The target is an acyl-CoA thioesterase from Actinomycetota.

Target sequence: MTTFVHRLRVRYSECDQQGVVFNGQYLFFYDVAFTELFRDRIGPYPEIVERGYDLVVAEARLRFVEGARFDEELDIEVPVEHLGTTSMIVRPVFRVGERLIADGEVRHVFVDPKTLTKTPMPDDFREALSR

Starting nanobody, numbered sequentially along the chain: EVQLVESGGGLVQPGGSLTLSCAASGFTVSTAGMAWYRQAPGKKRELVAGVGLTGIIVYMDSVKGRFTISRDNAKNSVYLQMNSLRAEDTAVYYCAAQLAGSGGFDYWGQGTLVTVSS

This is the structural model for those sequences.
């Protein structure tokens, strides 16, 4: 099983005046890639919410190595490192070709979307995310 | 049809506060990435604050601690609470949406002007 990778092209609006991606933008890039992982393995994220499941970020850490630039293709690796009872840990890696741009660790917690209380990960989600 | 309508802009003194609102129609804000951008005269439009599908919240460094983005799913709206306003915050503020599965922010409001001046 290969690590899920989402590729995007850096847009002008995501960059400072020198054409370099703002550091805060990488969390937003990660959010997109994470929801695309769910689309690939389970289904579109809005449909997951309609089923009564959601996730919140409990903790996120990113290390910035060098800036991606306007019009570069950014690969976002989304390896699922750990699947707990109510949580999952992802260790994203951002690359432009062989250049390491950023990496980090994000802990997500499954919640009821109405109450925001922790819920166990469904068995079918666990199976899909383990593949 | 997707529409975003901003409101709440105006003239305010330095140190003052404003709340910007973005009313969305044609989609549910809880199923989209939502952001506020701003464009000052002679400058490139820049991300101010955003909230992702999974609840990740992003702020640009210069507004962190002063601005708060929030989402009200019942009203299908997004807000930007702006406190401790400075002259440098003067800009047209735009609400933007990124629907699930898109490559970026493809939907934009018309903008609301915020002027911070004595």
């Amino acid at each position: 099983m290969t690590t899920f990778v989402h590729r995007l092209r850096v847009r002008y609006s995501e960059c400072d005046q020198q054409g370099v991606v703002f550091n805060g933008q990488y969390l937003f890039f990660y959010d997109v890639a994470f929801t695309e992982l769910f689309r690939d393995r389970i289904g579109p994220y809005p449909e997951i919410v309609e089923r009564g499941y959601d996730l919140v970020v409990a903790e996120a850490r990113l290390r910035f190595v060098e800036g991606a630039r306007f019009d570069e293709e950014l690969d976002i690796e989304v390896p699922v490192e750990h699947l707990g009872t109510t949580s999952m840990i992802v260790r994203p890696v951002f690359r432009v070709g062989e250049r390491l741009i950023a990496d980090g660790e994000v802990r997500h917690v499954f919640v009821d979307p109405k109450t925001l209380t922790k819920t166990p990960m469904p068995d079918d989600f666990r199976e899909a995310l383990s593949r | 049809e997707v529409q975003l309508v901003e409101s709440g802009g105006g003239l305010v003194q330095p140190g003052g506060s404003l709340t910007l609102s973005c009313a969305a129609s044609g989609f549910t804000v809880s199923t989209a990435g939502m952001a506020w951008y701003r464009q000052a005269p002679g400058k490139k439009r820049e991300l101010v604050a955003g909230v992702g599908l999974t609840g990740i919240i992003v702020y640009m460094d210069s507004v962190k601690g002063r601005f708060t983005i929030s989402r009200d799913n019942a009203k299908n709206s997004v807000y930007l609470q702006m406190n401790s306003l400075r002259a440098e915050d003067t800009a047209v503020y735009y609400c933007a949406a990124q629907l699930a599965g898109s490559g970026g922010f493809d939907y934009w409001g018309q903008g609301t002007l915020v002027t911070v001046s004595s």

All structures and effects on binding here are a prediction model's informed guesses, not measurements.

Binder T54, in CDR2, hydrogen-bonds to target D31 through both backbone and side chain, and rests against target F34 and Y45. What's the effect of T54→N on binding, in brief?

Prediction: Strongly negative. No convincing bound arrangement emerges. Threonine probably suits this partly polar, partly aromatic site by pairing a hydroxyl with a methyl group. The starting design remains the parent sequence, the best so far.

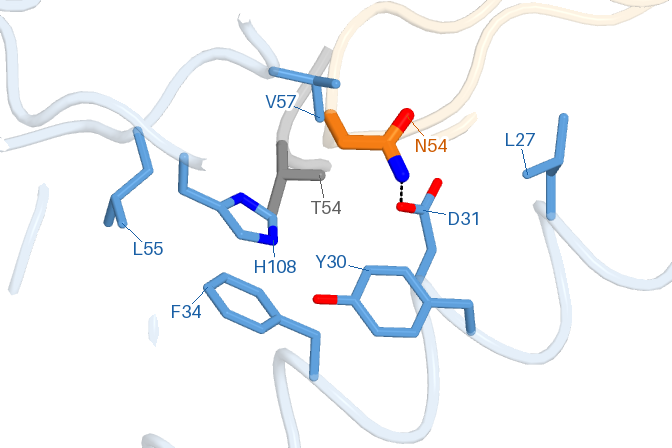
T54→N near target D31, F34 and H108, with the old side chain gray, the new one orange and target residues blue. Throughout, dashed lines are the polar contacts of just the one model drawn; the text counts only contacts that most of the models share.

Binder I57 has no lasting contact with the target. How would you rate I57→L?

Prediction: Beneficial, most likely. Leucine only grazes target L27, so the contacts hardly explain the gain. The swap joins the parent sequence.

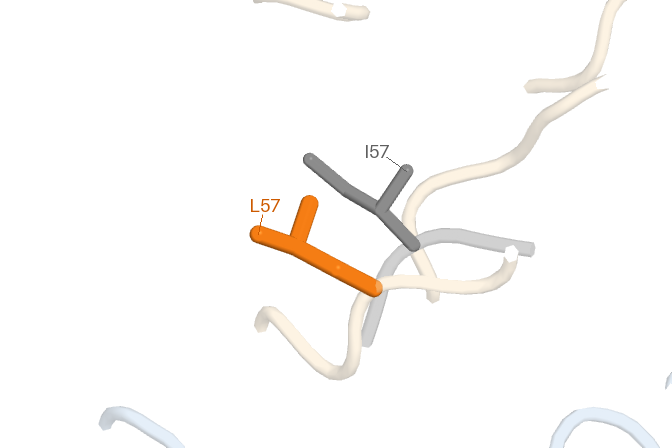
I57→L, with no target residue near enough to draw.

Binder G52 brushes target F28 and D31, while binder F105 lies against F28. Is my colleague right that G52→Y/F105→L binds more poorly than the parent sequence?

Prediction: Yes, much weaker binding is expected, and both swaps are dropped. The nanobody finds no reliable placement. Tyrosine may crowd the interface and leucine may cover F28 less well, but this round cannot separate them.

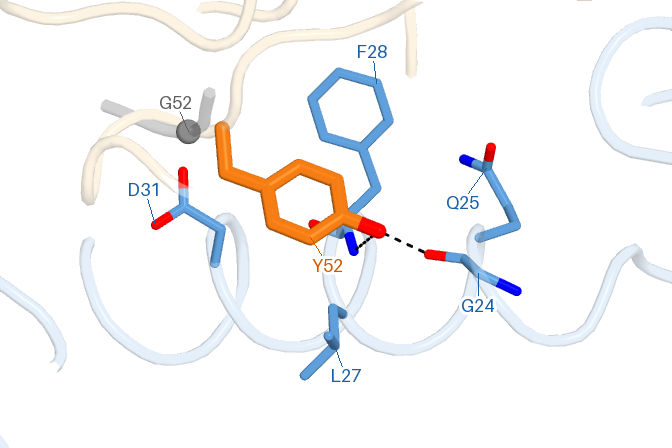
G52→Y near target L27, F28 and D31.

Binder L53 touches target T35 and Y45, and its backbone hydrogen-bonds to target D31. Is L53→F a neutral change?

Prediction: No, it's very detrimental, so leucine stays. The backbone bond and T35 contact survive, but position 53 loses Y45, and binder T31 leaves target P46. The rigid ring probably fits this space less well.

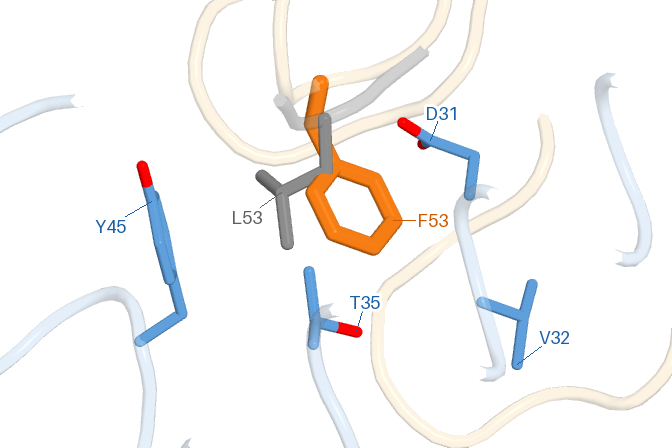
L53→F near target D31, T35 and Y45.

Binder F105, in CDR3, leans on target F28. I'm curious: does F105→L alone leave the target bound more firmly?

Prediction: No, far less firmly in the model, and it is discarded. Leucine still reaches F28, but the nanobody shifts. It gains contacts with target F22, G24 and A60, while binder K44 loses target Y12 and binder T31 loses target P46. The aromatic pairing may help set the binder's orientation.

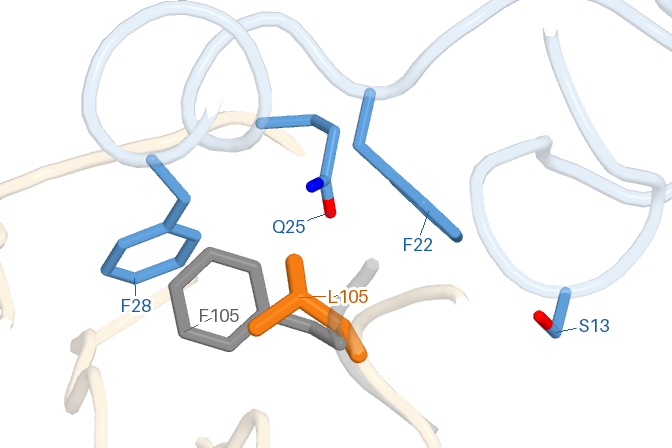
F105→L near target F22, Q25 and F28, with the old binder overlaid on the new pose.

Binder V58 nestles against target G24, L27 and F28. In short, what does V58→L do to binding?

Prediction: The effect is strongly negative, so valine stays. Leucine misses L27, and although binder W108 gains target S13, contacts with target C15, F28 and Y30 are lost elsewhere. A longer side chain probably nudges these closely fitted surfaces apart.

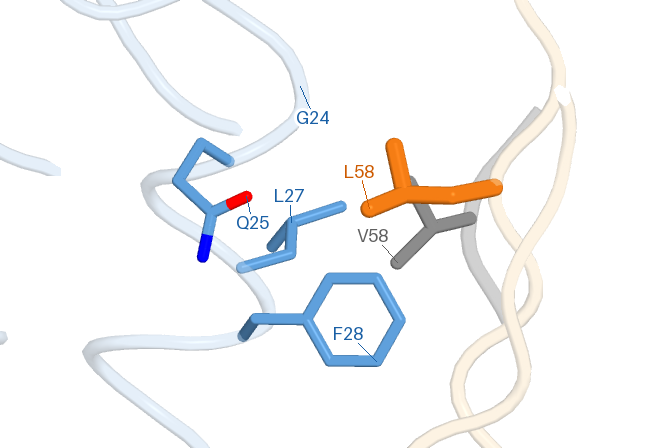
V58→L near target G24, L27 and F28.

Binder L53 and T54 both hydrogen-bond to target D31, and between them touch target F34, T35 and Y45. How does L53→S/T54→Y rate?

Prediction: Very harmful, most likely, and neither swap is kept. The model offers no trustworthy complex. Serine gives up hydrophobic surface and tyrosine adds bulk beside D31, so either could be responsible.

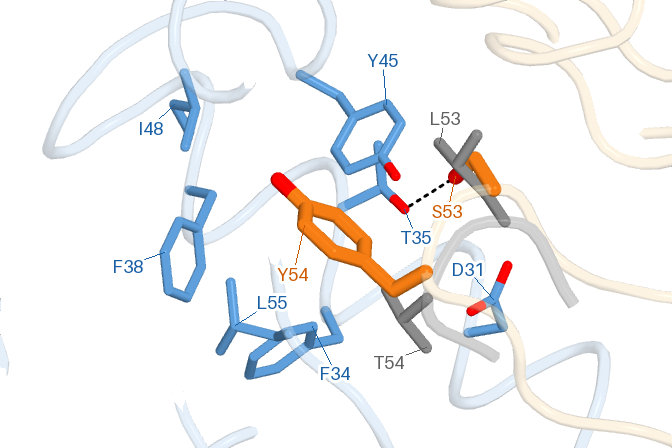
L53→S/T54→Y near target D31, F34, T35 and Y45.

Binder G103, in CDR3, only skims target R11 and E14. Is it true, as my colleague thinks, that G103→D weakens binding?

Prediction: No, it is expected to bind far more strongly, and it enters the parent sequence. Aspartate hydrogen-bonds to target H6 and meets target L8, though binder L53 loses target Y45. The new side chain seems to anchor the loop on a strand that glycine cannot reach.

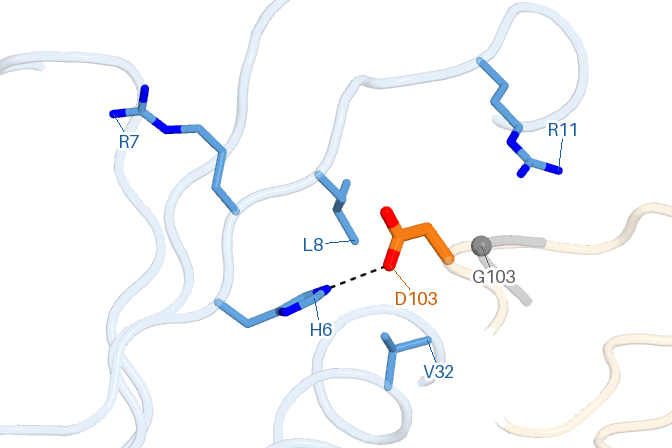
G103→D near target H6, L8 and R11.

Binder G104 lightly touches target R11 and E14. Is G104→D neutral as far as binding goes?

Prediction: No, it's detrimental, so glycine stays. Aspartate forms a salt bridge with R11, but binder D106 loses its own, and some packing rearranges. The swap probably just trades bridges while putting a negative charge beside the like-charged E14.

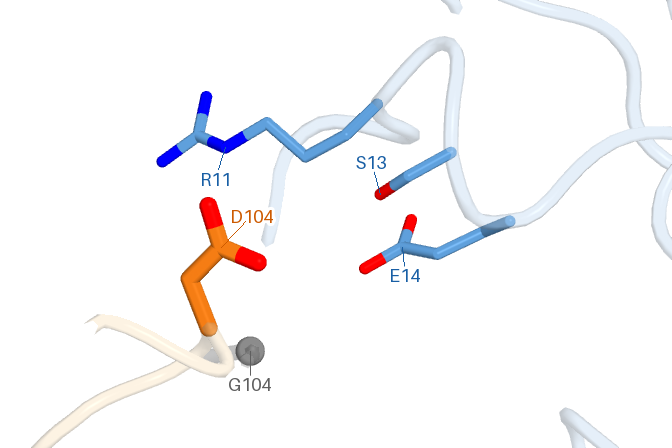
G104→D near target R11, S13 and E14.

Binder V58 and F105 both contact target F28, and V58 also meets target G24 and L27. Would V58→F/F105→L hold the target more firmly than the parent sequence does?

Prediction: No, the computed hold is much weaker, and the pair is set aside. Both positions lose F28, with L105 merely grazing target R11. Since F105→L already fares badly alone, the share due to V58→F is unclear.

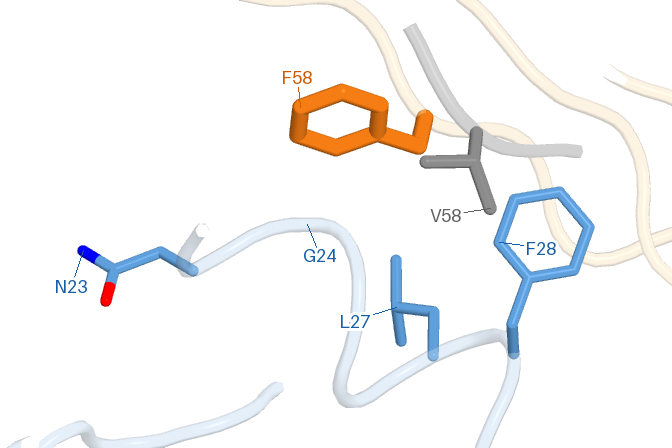
V58→F near target G24, L27 and F28.

Binder I56 sits against target L27, D31 and V57, and binder F105 against target F28. Briefly, what's the effect of I56→S/F105→R?

Prediction: Strongly negative, leaving the parent sequence unchanged. No dependable binding mode appears. Both swaps put polar groups at largely hydrophobic contacts, a plausible cause, though neither is tested alone.

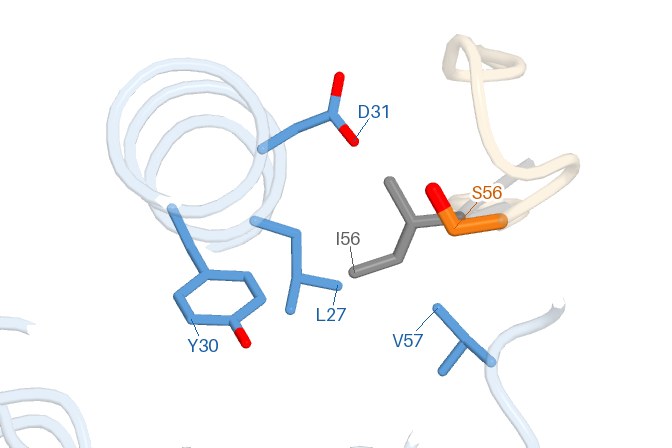
I56→S near target L27, Y30, D31 and V57, with the variant overlaid on the earlier pose.

Binder G50 scarcely reaches target F28. How would you rate G50→L?

Prediction: Harmful, most likely, and it is not kept. Leucine and binder Q98 now touch F28, but binder A35 and L47 lose it, and binder E46 loses target F22. Glycine apparently leaves room for the F28 ring to settle against its neighbors.

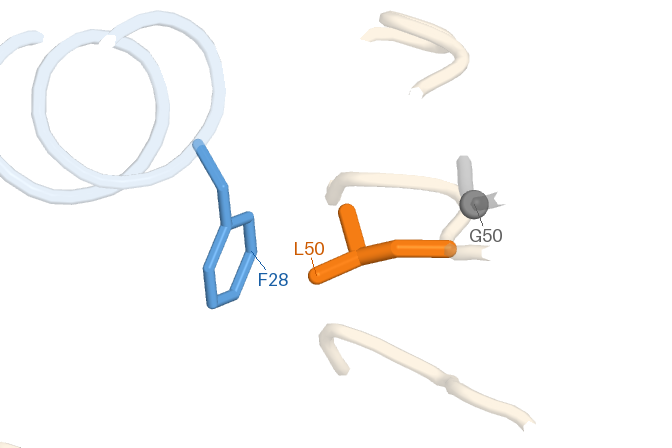
G50→L beside target F28.

Binder G33, in CDR1, has no stable contact, and binder Q98, in CDR3, brushes target V32. My colleague expects G33→A/Q98→R to bind more poorly than the parent sequence. Do you agree?

Prediction: No, modelled binding is stronger, and both swaps carry forward. Alanine touches target F28, while arginine lies against V32 and forms a salt bridge with target D31. Contact with target Y45 passes from binder T54 to L53. Both the added methyl and the charge pairing may help, but neither can be credited alone.

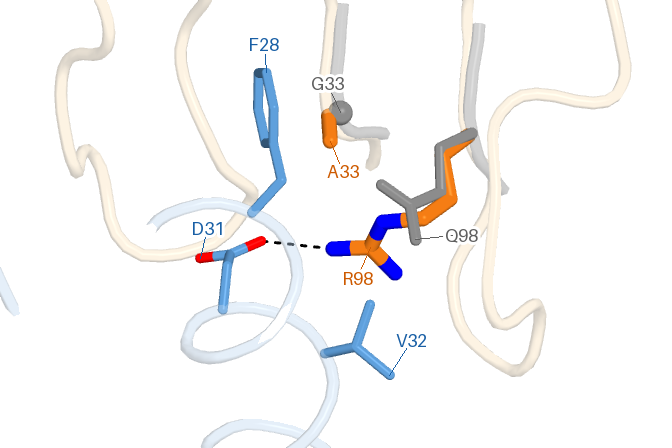
G33→A/Q98→R near target F28, D31 and V32.

Binder A100 rests on target P46. Is A100→F a neutral change?

Prediction: Yes, about neutral, so alanine stays. The ring keeps P46 and adds target T35, R39, P44 and Y45. The contacts don't explain why this broader footprint brings no gain.

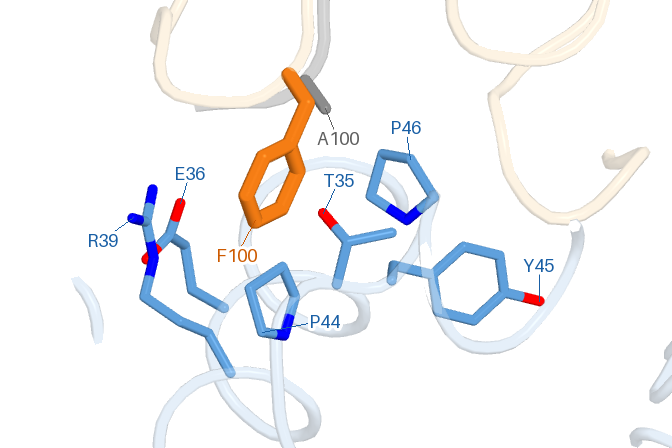
A100→F near target T35, R39, Y45 and P46.

Binder T54 still hydrogen-bonds to target D31 and now touches target F34 and H108. I'd appreciate your insight: does T54→K give a firmer hold?

Prediction: No, a far looser one is expected, so threonine stays. Lysine keeps the backbone bond and F34, meets target Y45 and hydrogen-bonds to target T35, but loses H108 and the side-chain bond to D31. As with asparagine, threonine's compact shape and hydroxyl seem hard to replace, even with a charge opposite to D31's.

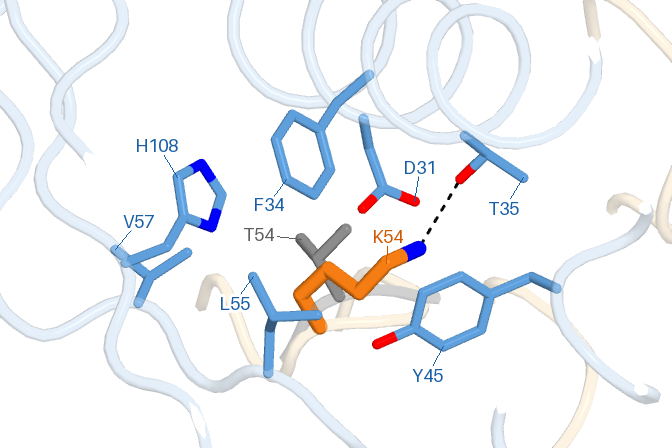
T54→K near target D31, F34, T35 and H108.

Binder G50 still makes only glancing contact with target F28. What's the effect of G50→V or two?

Prediction: Strongly negative, so glycine stays. Valine meets F28 but, like leucine, costs binder A35 and L47 their contact with it and binder E46 its contact with target F22. Both side chains probably fill space the ring needs, though the contacts don't show why valine's penalty is so large.

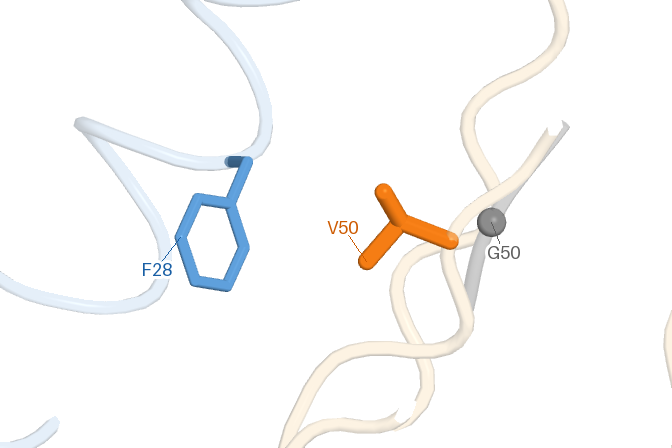
G50→V beside target F28.

Which design comes out best overall? It carries G33→A/I57→L/Q98→R/G103→D and is predicted to bind far better than the start, with a confidently modelled interface.

Final sequence: EVQLVESGGGLVQPGGSLTLSCAASGFTVSTAAMAWYRQAPGKKRELVAGVGLTGILVYMDSVKGRFTISRDNAKNSVYLQMNSLRAEDTAVYYCAARLAGSDGFDYWGQGTLVTVSS

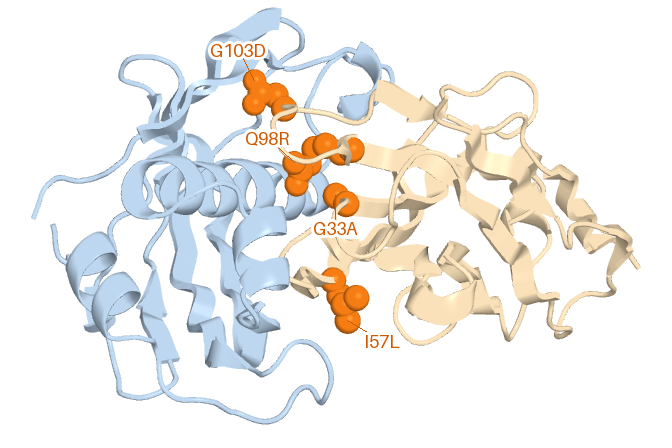
The final complex, with the target pale blue, the binder pale orange and side chains that differ from the start as orange spheres.

What does this target want from a binder? The predictions favor a close fit around target F28 and D31. Around F28, they favor an aromatic ring at binder 105, a compact valine at 58 and glycine at 50, leaving room for binder A33, A35 and L47 to meet the ring. Around D31, they favor binder L53 and T54, with their backbone hydrogen bonds and threonine's hydroxyl, and the R98 salt bridge, tested only together with A33.

Further out, binder I56 covers a largely hydrophobic patch, binder K44 hydrogen-bonds to the target backbone, and binder D106 pairs with target R11. The predictions strongly favor aspartate at binder 103, reaching target H6, and for unclear reasons prefer leucine at 57. They disfavor extra bulk at binder 50, 53, 54 and 58, loss of the ring at 105, and an aspartate at 104 beside target E14.